The starting design is an 85-residue minibinder that lays two helices and the loop between them against an HTH cro/C1-type domain-containing protein from Lactobacillaceae.

Target sequence: MEVIDTLATLHAERLKQGLSQRELADRIGMKQPQLAKIERLDSVPSFATLNRYAAGLGLKLKLSVIA

Starting design: SEEEKDEKEELISLLDFLIKMAASGKVQADPILVAYKEARKKLKKIGIKTEELDEAFKILRKEGGKEKAIKEFIKIARKLLKKVQ

A model of the two together, with the target as the first chain:
């Protein structure tokens, strides 16, 4: 569930910043329909895509392994 | 227009997101509230009444995601999703 929580947080951050899907998609080199699919939780993006998404919002992702 | 298509796609994404968050029981999280507020705003902008959704969301949050509240919220959100599509 951590990926869904991360995606939900990124989605909310885009909304809080007042960025449209197109504006963010353009910023990170993605087409709006692809971003829309990710944000409605219809696809799980690659780690590289998650990093681009976060970077477009001025955020960094931190991954950790828990025993 | 291209702008209208973008707005519609974003509203579809918001409603689908709300449905999936509710279905997974993530009804107290900050992201569902943020998305709900934005979806409400966009629905009103295109003249779709939100009173049923608003009441269902209030109950969803108050009851901590009990099955009945989740099912009712999803039913209403899906109805609105069909209107938008």

Binding has not been measured, so all structures and outcomes here are computed predictions.

On the binder's first helix, D6, E10, D16 and K20 form salt bridges with target R22, R14, R40 and D42, respectively. Binder S13 hydrogen-bonds to target Q21, and binder F17 rests against target A8, H11 and L41. The loop's K26 pairs with target D5, while the second helix covers target A8, A12, L15 and K16. Each trial makes swaps in the working design, the best binder so far.

What do E9→Q and P31→A do to the starting design? Predicted affinity stays about the same, and neither swap is kept. Glutamine lies against target A36 as glutamate does. Alanine keeps proline's contact with target A8 but gives up target A12, a loss that seems tolerable in this pairing.

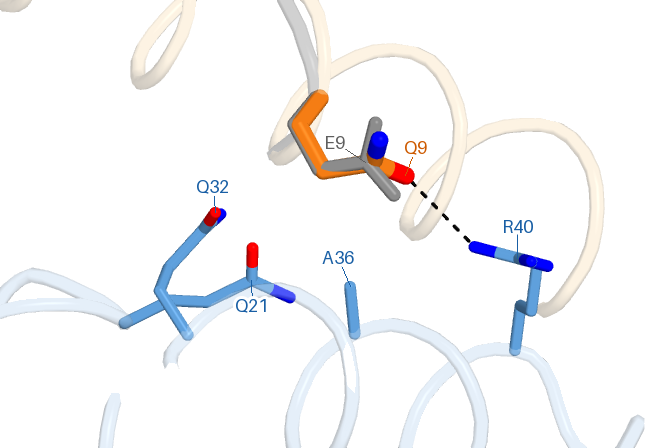
E9→Q near target Q21, Q32, A36 and R40, with the old side chain gray, the new one orange and target residues blue. Throughout, dashed lines are the polar contacts of just the one model drawn; only those that persist from model to model count as bonds in the text.

How does the design fare with L14→F and E38→G? It is predicted to bind far worse. Both original side chains touch target L15, and the variant has no reliable placement. A bulky ring may crowd that spot, or glycine may loosen the second helix.

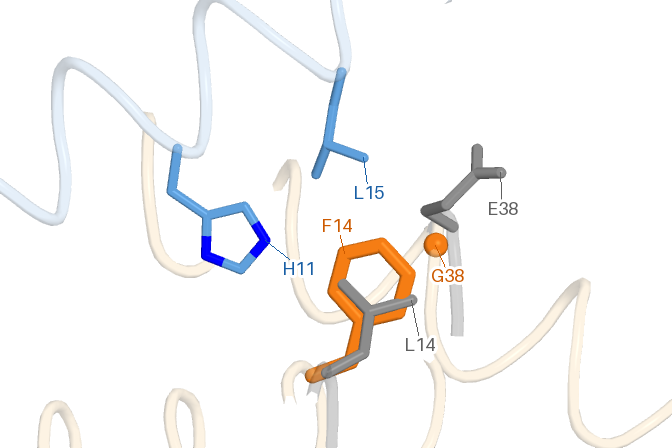
L14→F and E38→G beside target H11 and L15.

What follows from D6→Y and S13→F? Predicted affinity falls sharply, and the binder's position becomes uncertain. The swaps remove the charge that pairs with target R22 and the hydroxyl that bonds to target Q21 and the backbone of target A36. Either loss could matter.

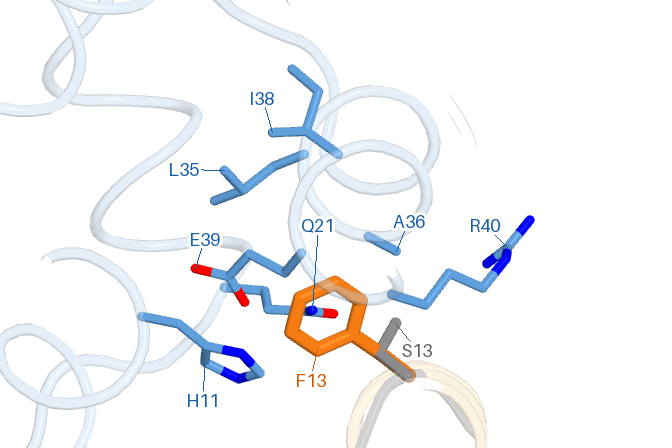
S13→F, overlaid on the earlier pose, among target Q21, A36, E39 and R40.

What about E9→K with E10→M? The variant is predicted to bind much worse, with no dependable pose. Binder E9 touches target A36, while binder E10 pairs with target R14 and bonds to the backbone of target Q21. Removing both acids and adding a lysine probably suits this arginine-rich surface poorly.

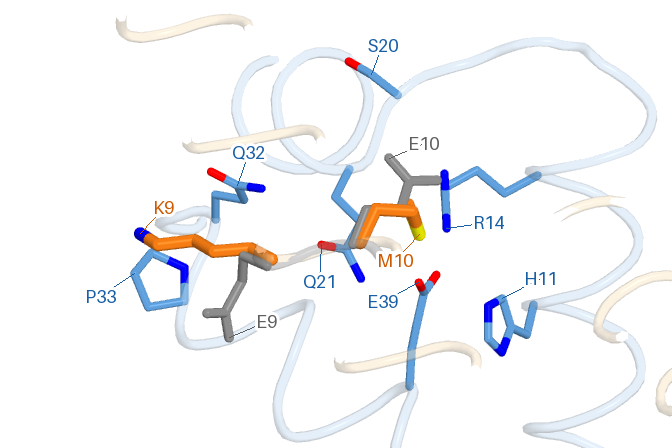
E9→K and E10→M, overlaid on the earlier pose, near target R14, Q21 and Q32.

How do D6→S and F17→Q affect the design? Predicted affinity falls steeply. Serine trades the salt bridge to target R22 for hydrogen bonding with target Q32. Glutamine bonds to target H11 but leaves target A8 and L41, and packing elsewhere on target I4, L15 and K16 thins. The new polar contacts apparently cannot replace what is lost.

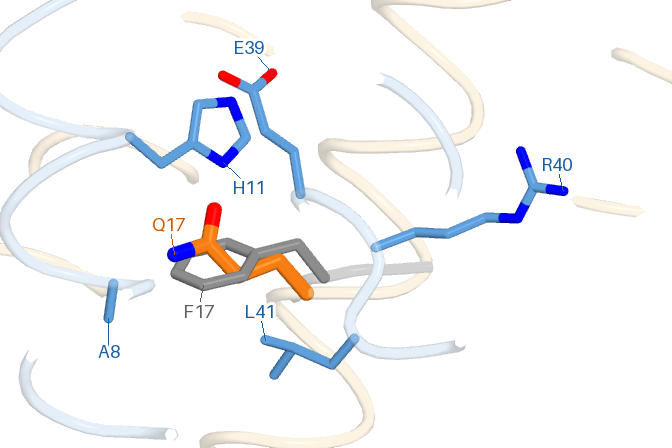
F17→Q beside target A8, H11 and L41.

What happens with D6→Y and E9→Y? The design is predicted to bind worse. Binder Y6 still leans on target R22, and binder Y9 reaches target P33 as well as A36. The salt bridge to target R22 is gone, however, suggesting that charge counts for more here than extra surface.

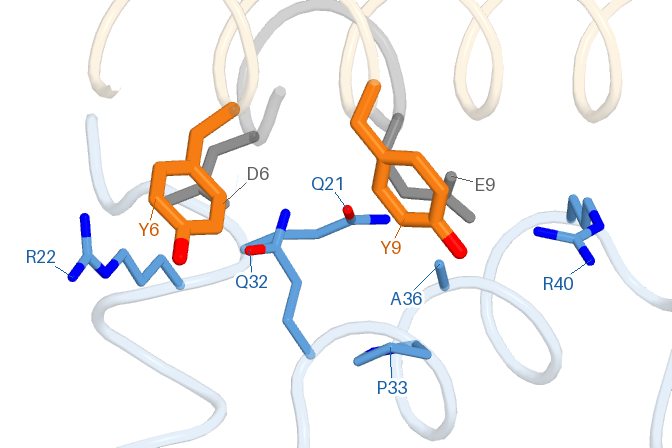
D6→Y and E9→Y near target R22, P33 and A36.

Where do D16→S and K26→R take the design? Predicted affinity rises, and both swaps enter the working design. Serine still touches target R40, giving up that salt bridge but removing a negative charge near target D42. Arginine keeps lysine's contacts with target I4 and D5, adds packing on the latter and bonds to the backbone of target M1. Less repulsion, a better anchored loop or both could explain the gain.

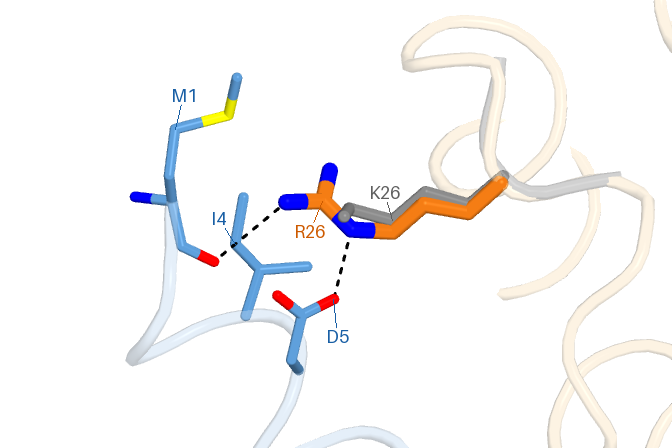
K26→R beside target M1, I4 and D5.

What is the effect of R26→L with D30→E? This pair is predicted to bind worse. Leucine touches only target M1, without arginine's hydrogen bond or its hold on target I4 and D5. Glutamate preserves the salt bridge to target K16, so the loop swap is the likelier cause.

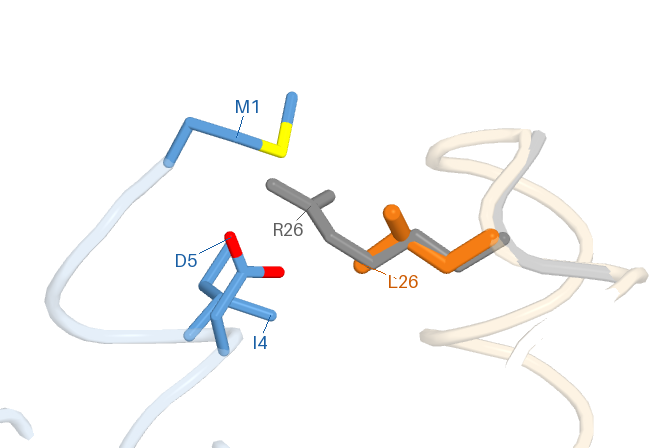
R26→L beside target M1, I4 and D5.

How do M21→A and P31→L compare with the working design? Predicted affinity falls. Alanine loses methionine's contact with target A8, while leucine touches target A8 and T9 instead of A8 and A12. Binder V27 now meets target A8, but binder R26 loses packing and binder K20 loses its bond to the backbone of target R40, suggesting a wider shift.

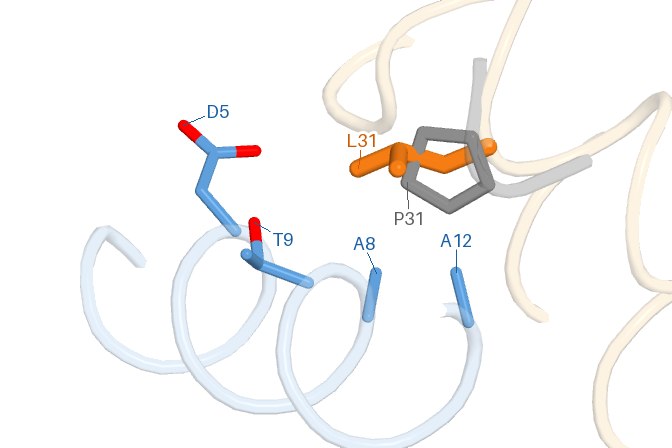
P31→L near target A8, T9 and A12.

What comes of F17→N and M21→T? The variant is predicted to bind far worse. Asparagine touches target H11 and bonds to the backbone of target E39, while threonine only grazes target L41. Neither covers target A8, so these shorter, polar side chains probably leave a nonpolar patch exposed.

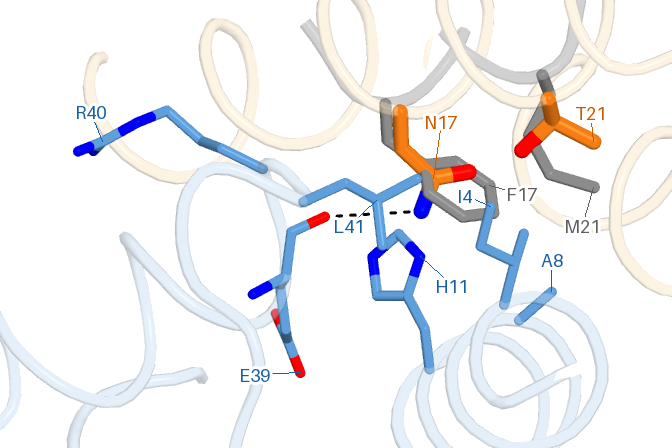
F17→N and M21→T near target A8, H11, E39 and L41.

How does the design respond to K20→R and R26→G? Its predicted affinity falls. Arginine retains lysine's contacts with target L41 and D42 but not the bond to the backbone of target R40. Glycine makes no lasting contact, which removes the salt bridge to target D5 and may leave the loop more mobile.

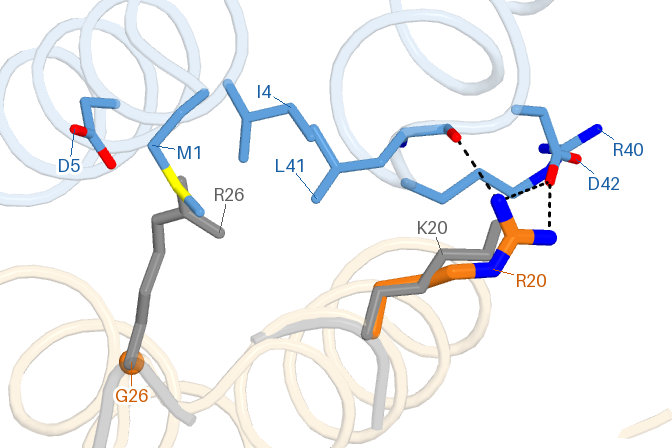
K20→R and R26→G with target D5, R40, L41 and D42.

What do S13→W and P31→M bring? Predicted affinity falls a long way, and the binder cannot be placed with confidence. Serine's hydrogen bonding to target Q21 and A36 suggests a close fit that tryptophan would overfill, though replacing the proline against target A8 and A12 may contribute.

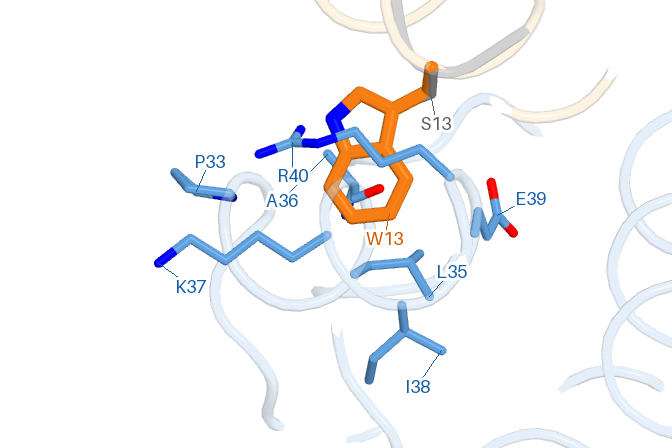
S13→W, overlaid on the earlier pose, among target A36, E39 and R40.

What if the swaps are E10→I and V34→A? The design is predicted to bind much worse, and its pose is too uncertain to read. Isoleucine cannot reproduce glutamate's salt bridge to target R14, and alanine offers less surface than valine to target A12, L15 and K16.

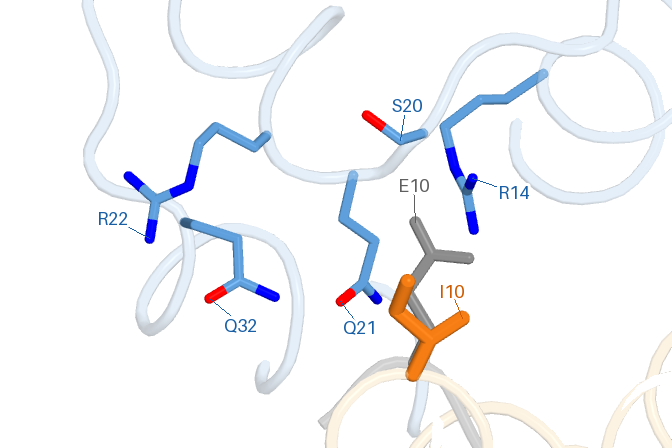
E10→I, overlaid on the earlier pose, near target R14, S20 and Q21.

How do S16→R and F17→Y turn out? They bring a large fall in predicted affinity. Arginine puts a positive charge beside target R40, where repulsion is likely. Tyrosine keeps target H11 and L41 but exchanges target A8 for R40. Binder M21 also leaves target A8, and binder E9 loses target A36 and the salt bridge it makes to target R40 in the working design.

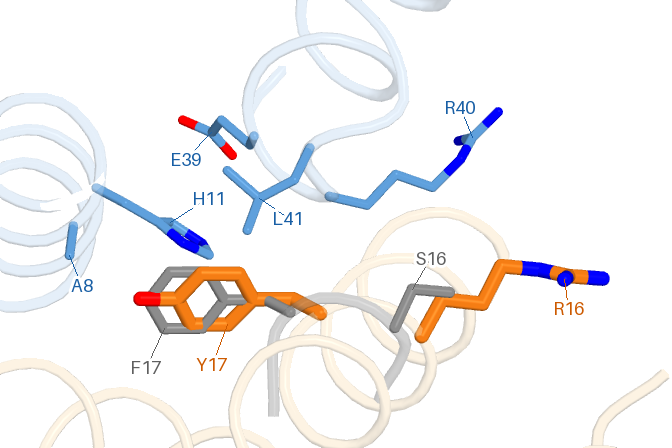
S16→R and F17→Y near target H11, R40 and L41.

What results from S13→I with P31→M? This variant is predicted to bind far worse. Isoleucine presses on target Q21, A36, E39 and R40 without serine's hydrogen bonds, while methionine keeps proline's partners. Binder D6 loses packing on target R22, and binder E9 parts from target A36 and R40, as though added bulk displaces the first helix.

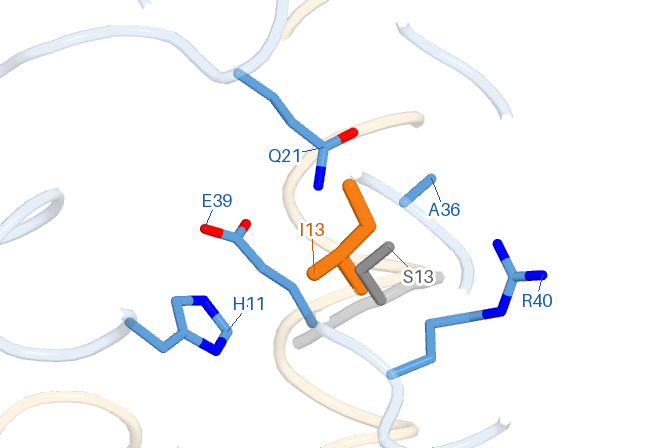
S13→I among target Q21, A36, E39 and R40.

And S13→T with I32→F? The design is predicted to bind better, and both swaps join the working design. Threonine keeps the hydrogen bond to target Q21, loses the one to the backbone of target A36 and adds packing on target E39 and R40. A hydroxyl with just an extra methyl plausibly suits this space. Binder position 32 has no stable target contact before or after, but an indirect contribution remains possible.

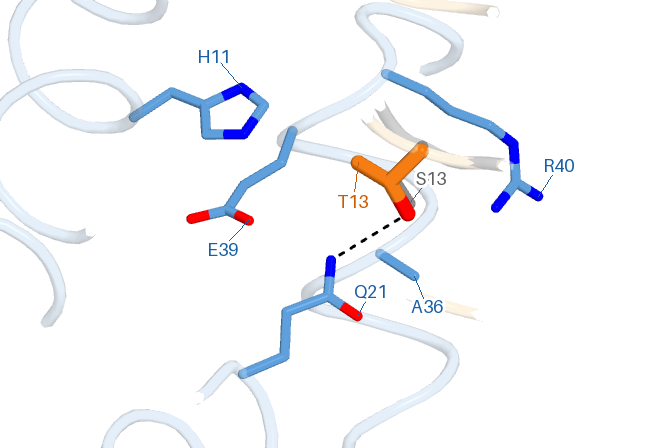
S13→T among target Q21, A36, E39 and R40.

What do E9→D and F17→Y do together? Predicted affinity falls. The shorter acid loses target A36 and the salt bridge to target R40, only brushing target Q21 and Q32. Tyrosine keeps phenylalanine's partners, although binder M21 slips off target A8. Reduced reach, the added hydroxyl or both may be responsible.

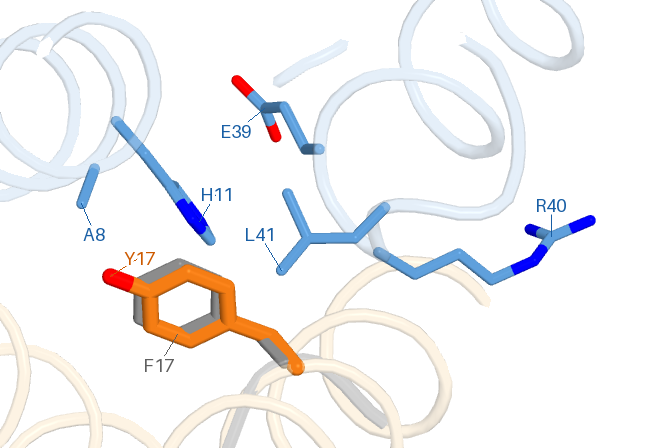
F17→Y beside target A8, H11 and L41.

How does E9→Q fare alongside F17→L? The pair is predicted to bind worse. Glutamine stays on target A36 but cannot form the salt bridge to target R40, and leucine misses target A8. Packing elsewhere on target L15, K16 and S20 also thins. Since E9→Q is tolerated in the first trial, leucine seems the likelier cause, though the surrounding design differs.

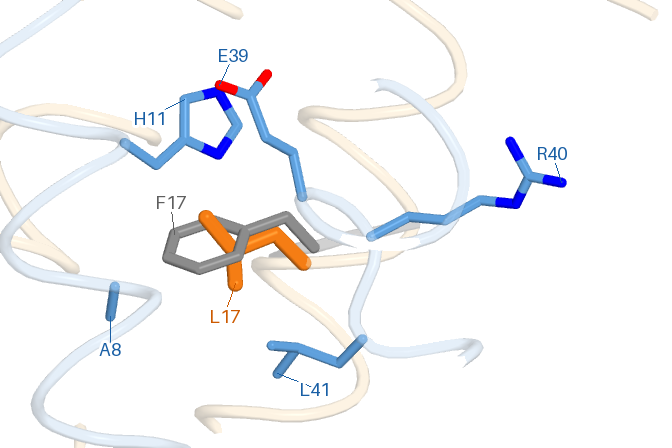
F17→L beside target A8, H11 and L41.

What happens with E2→M and D30→E? Predicted affinity is essentially unchanged, and the working design stands. Binder position 2 hardly reaches target R22 either way, and both acids at binder position 30 pair with target K16. This supports the inference that R26→L drives the loss in the earlier trial with D30→E.

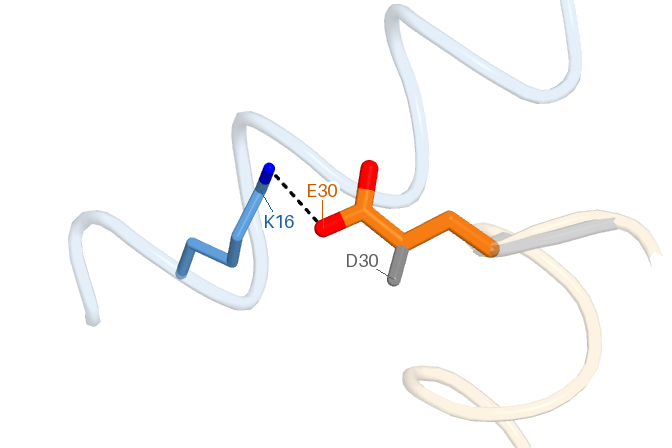
D30→E beside target K16.

The best design overall carries S13→T, D16→S, K26→R and I32→F. It is predicted to bind far better than the start, with a confidently modelled interface.

Final design: SEEEKDEKEELITLLSFLIKMAASGRVQADPFLVAYKEARKKLKKIGIKTEELDEAFKILRKEGGKEKAIKEFIKIARKLLKKVQ

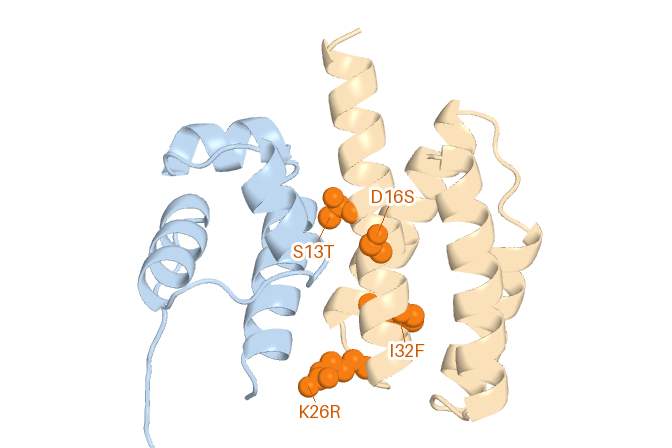
The final complex, with the target pale blue, the binder pale orange and side chains that differ from the start as orange spheres.

Because every trial pairs two swaps, preferences at single positions are inferences. The predictions favor acids early in the binder's first helix, with D6, E9 and E10 facing target R22, R40 and R14, respectively. At binder position 13 they favor a small hydroxyl side chain that bonds to target Q21, threonine in the best design. The nonpolar center calls for binder F17 and M21 over target A8 and L41, supported by binder L14 and V34 against target L15. Around it, the predictions favor a small, neutral binder S16 beside target R40, binder K20 against target D42, binder R26 reaching target E2 and D5, and either acid at binder position 30 for target K16.

The binder changes to avoid, judging by predicted affinity, are bulky hydrophobic residues at 13, loss of the acid at 6 or 10, a positive charge at 16 and an uncharged residue at 26. Binder F17 is best left alone, since every variant with a polar amide, leucine or even tyrosine there is predicted to bind worse.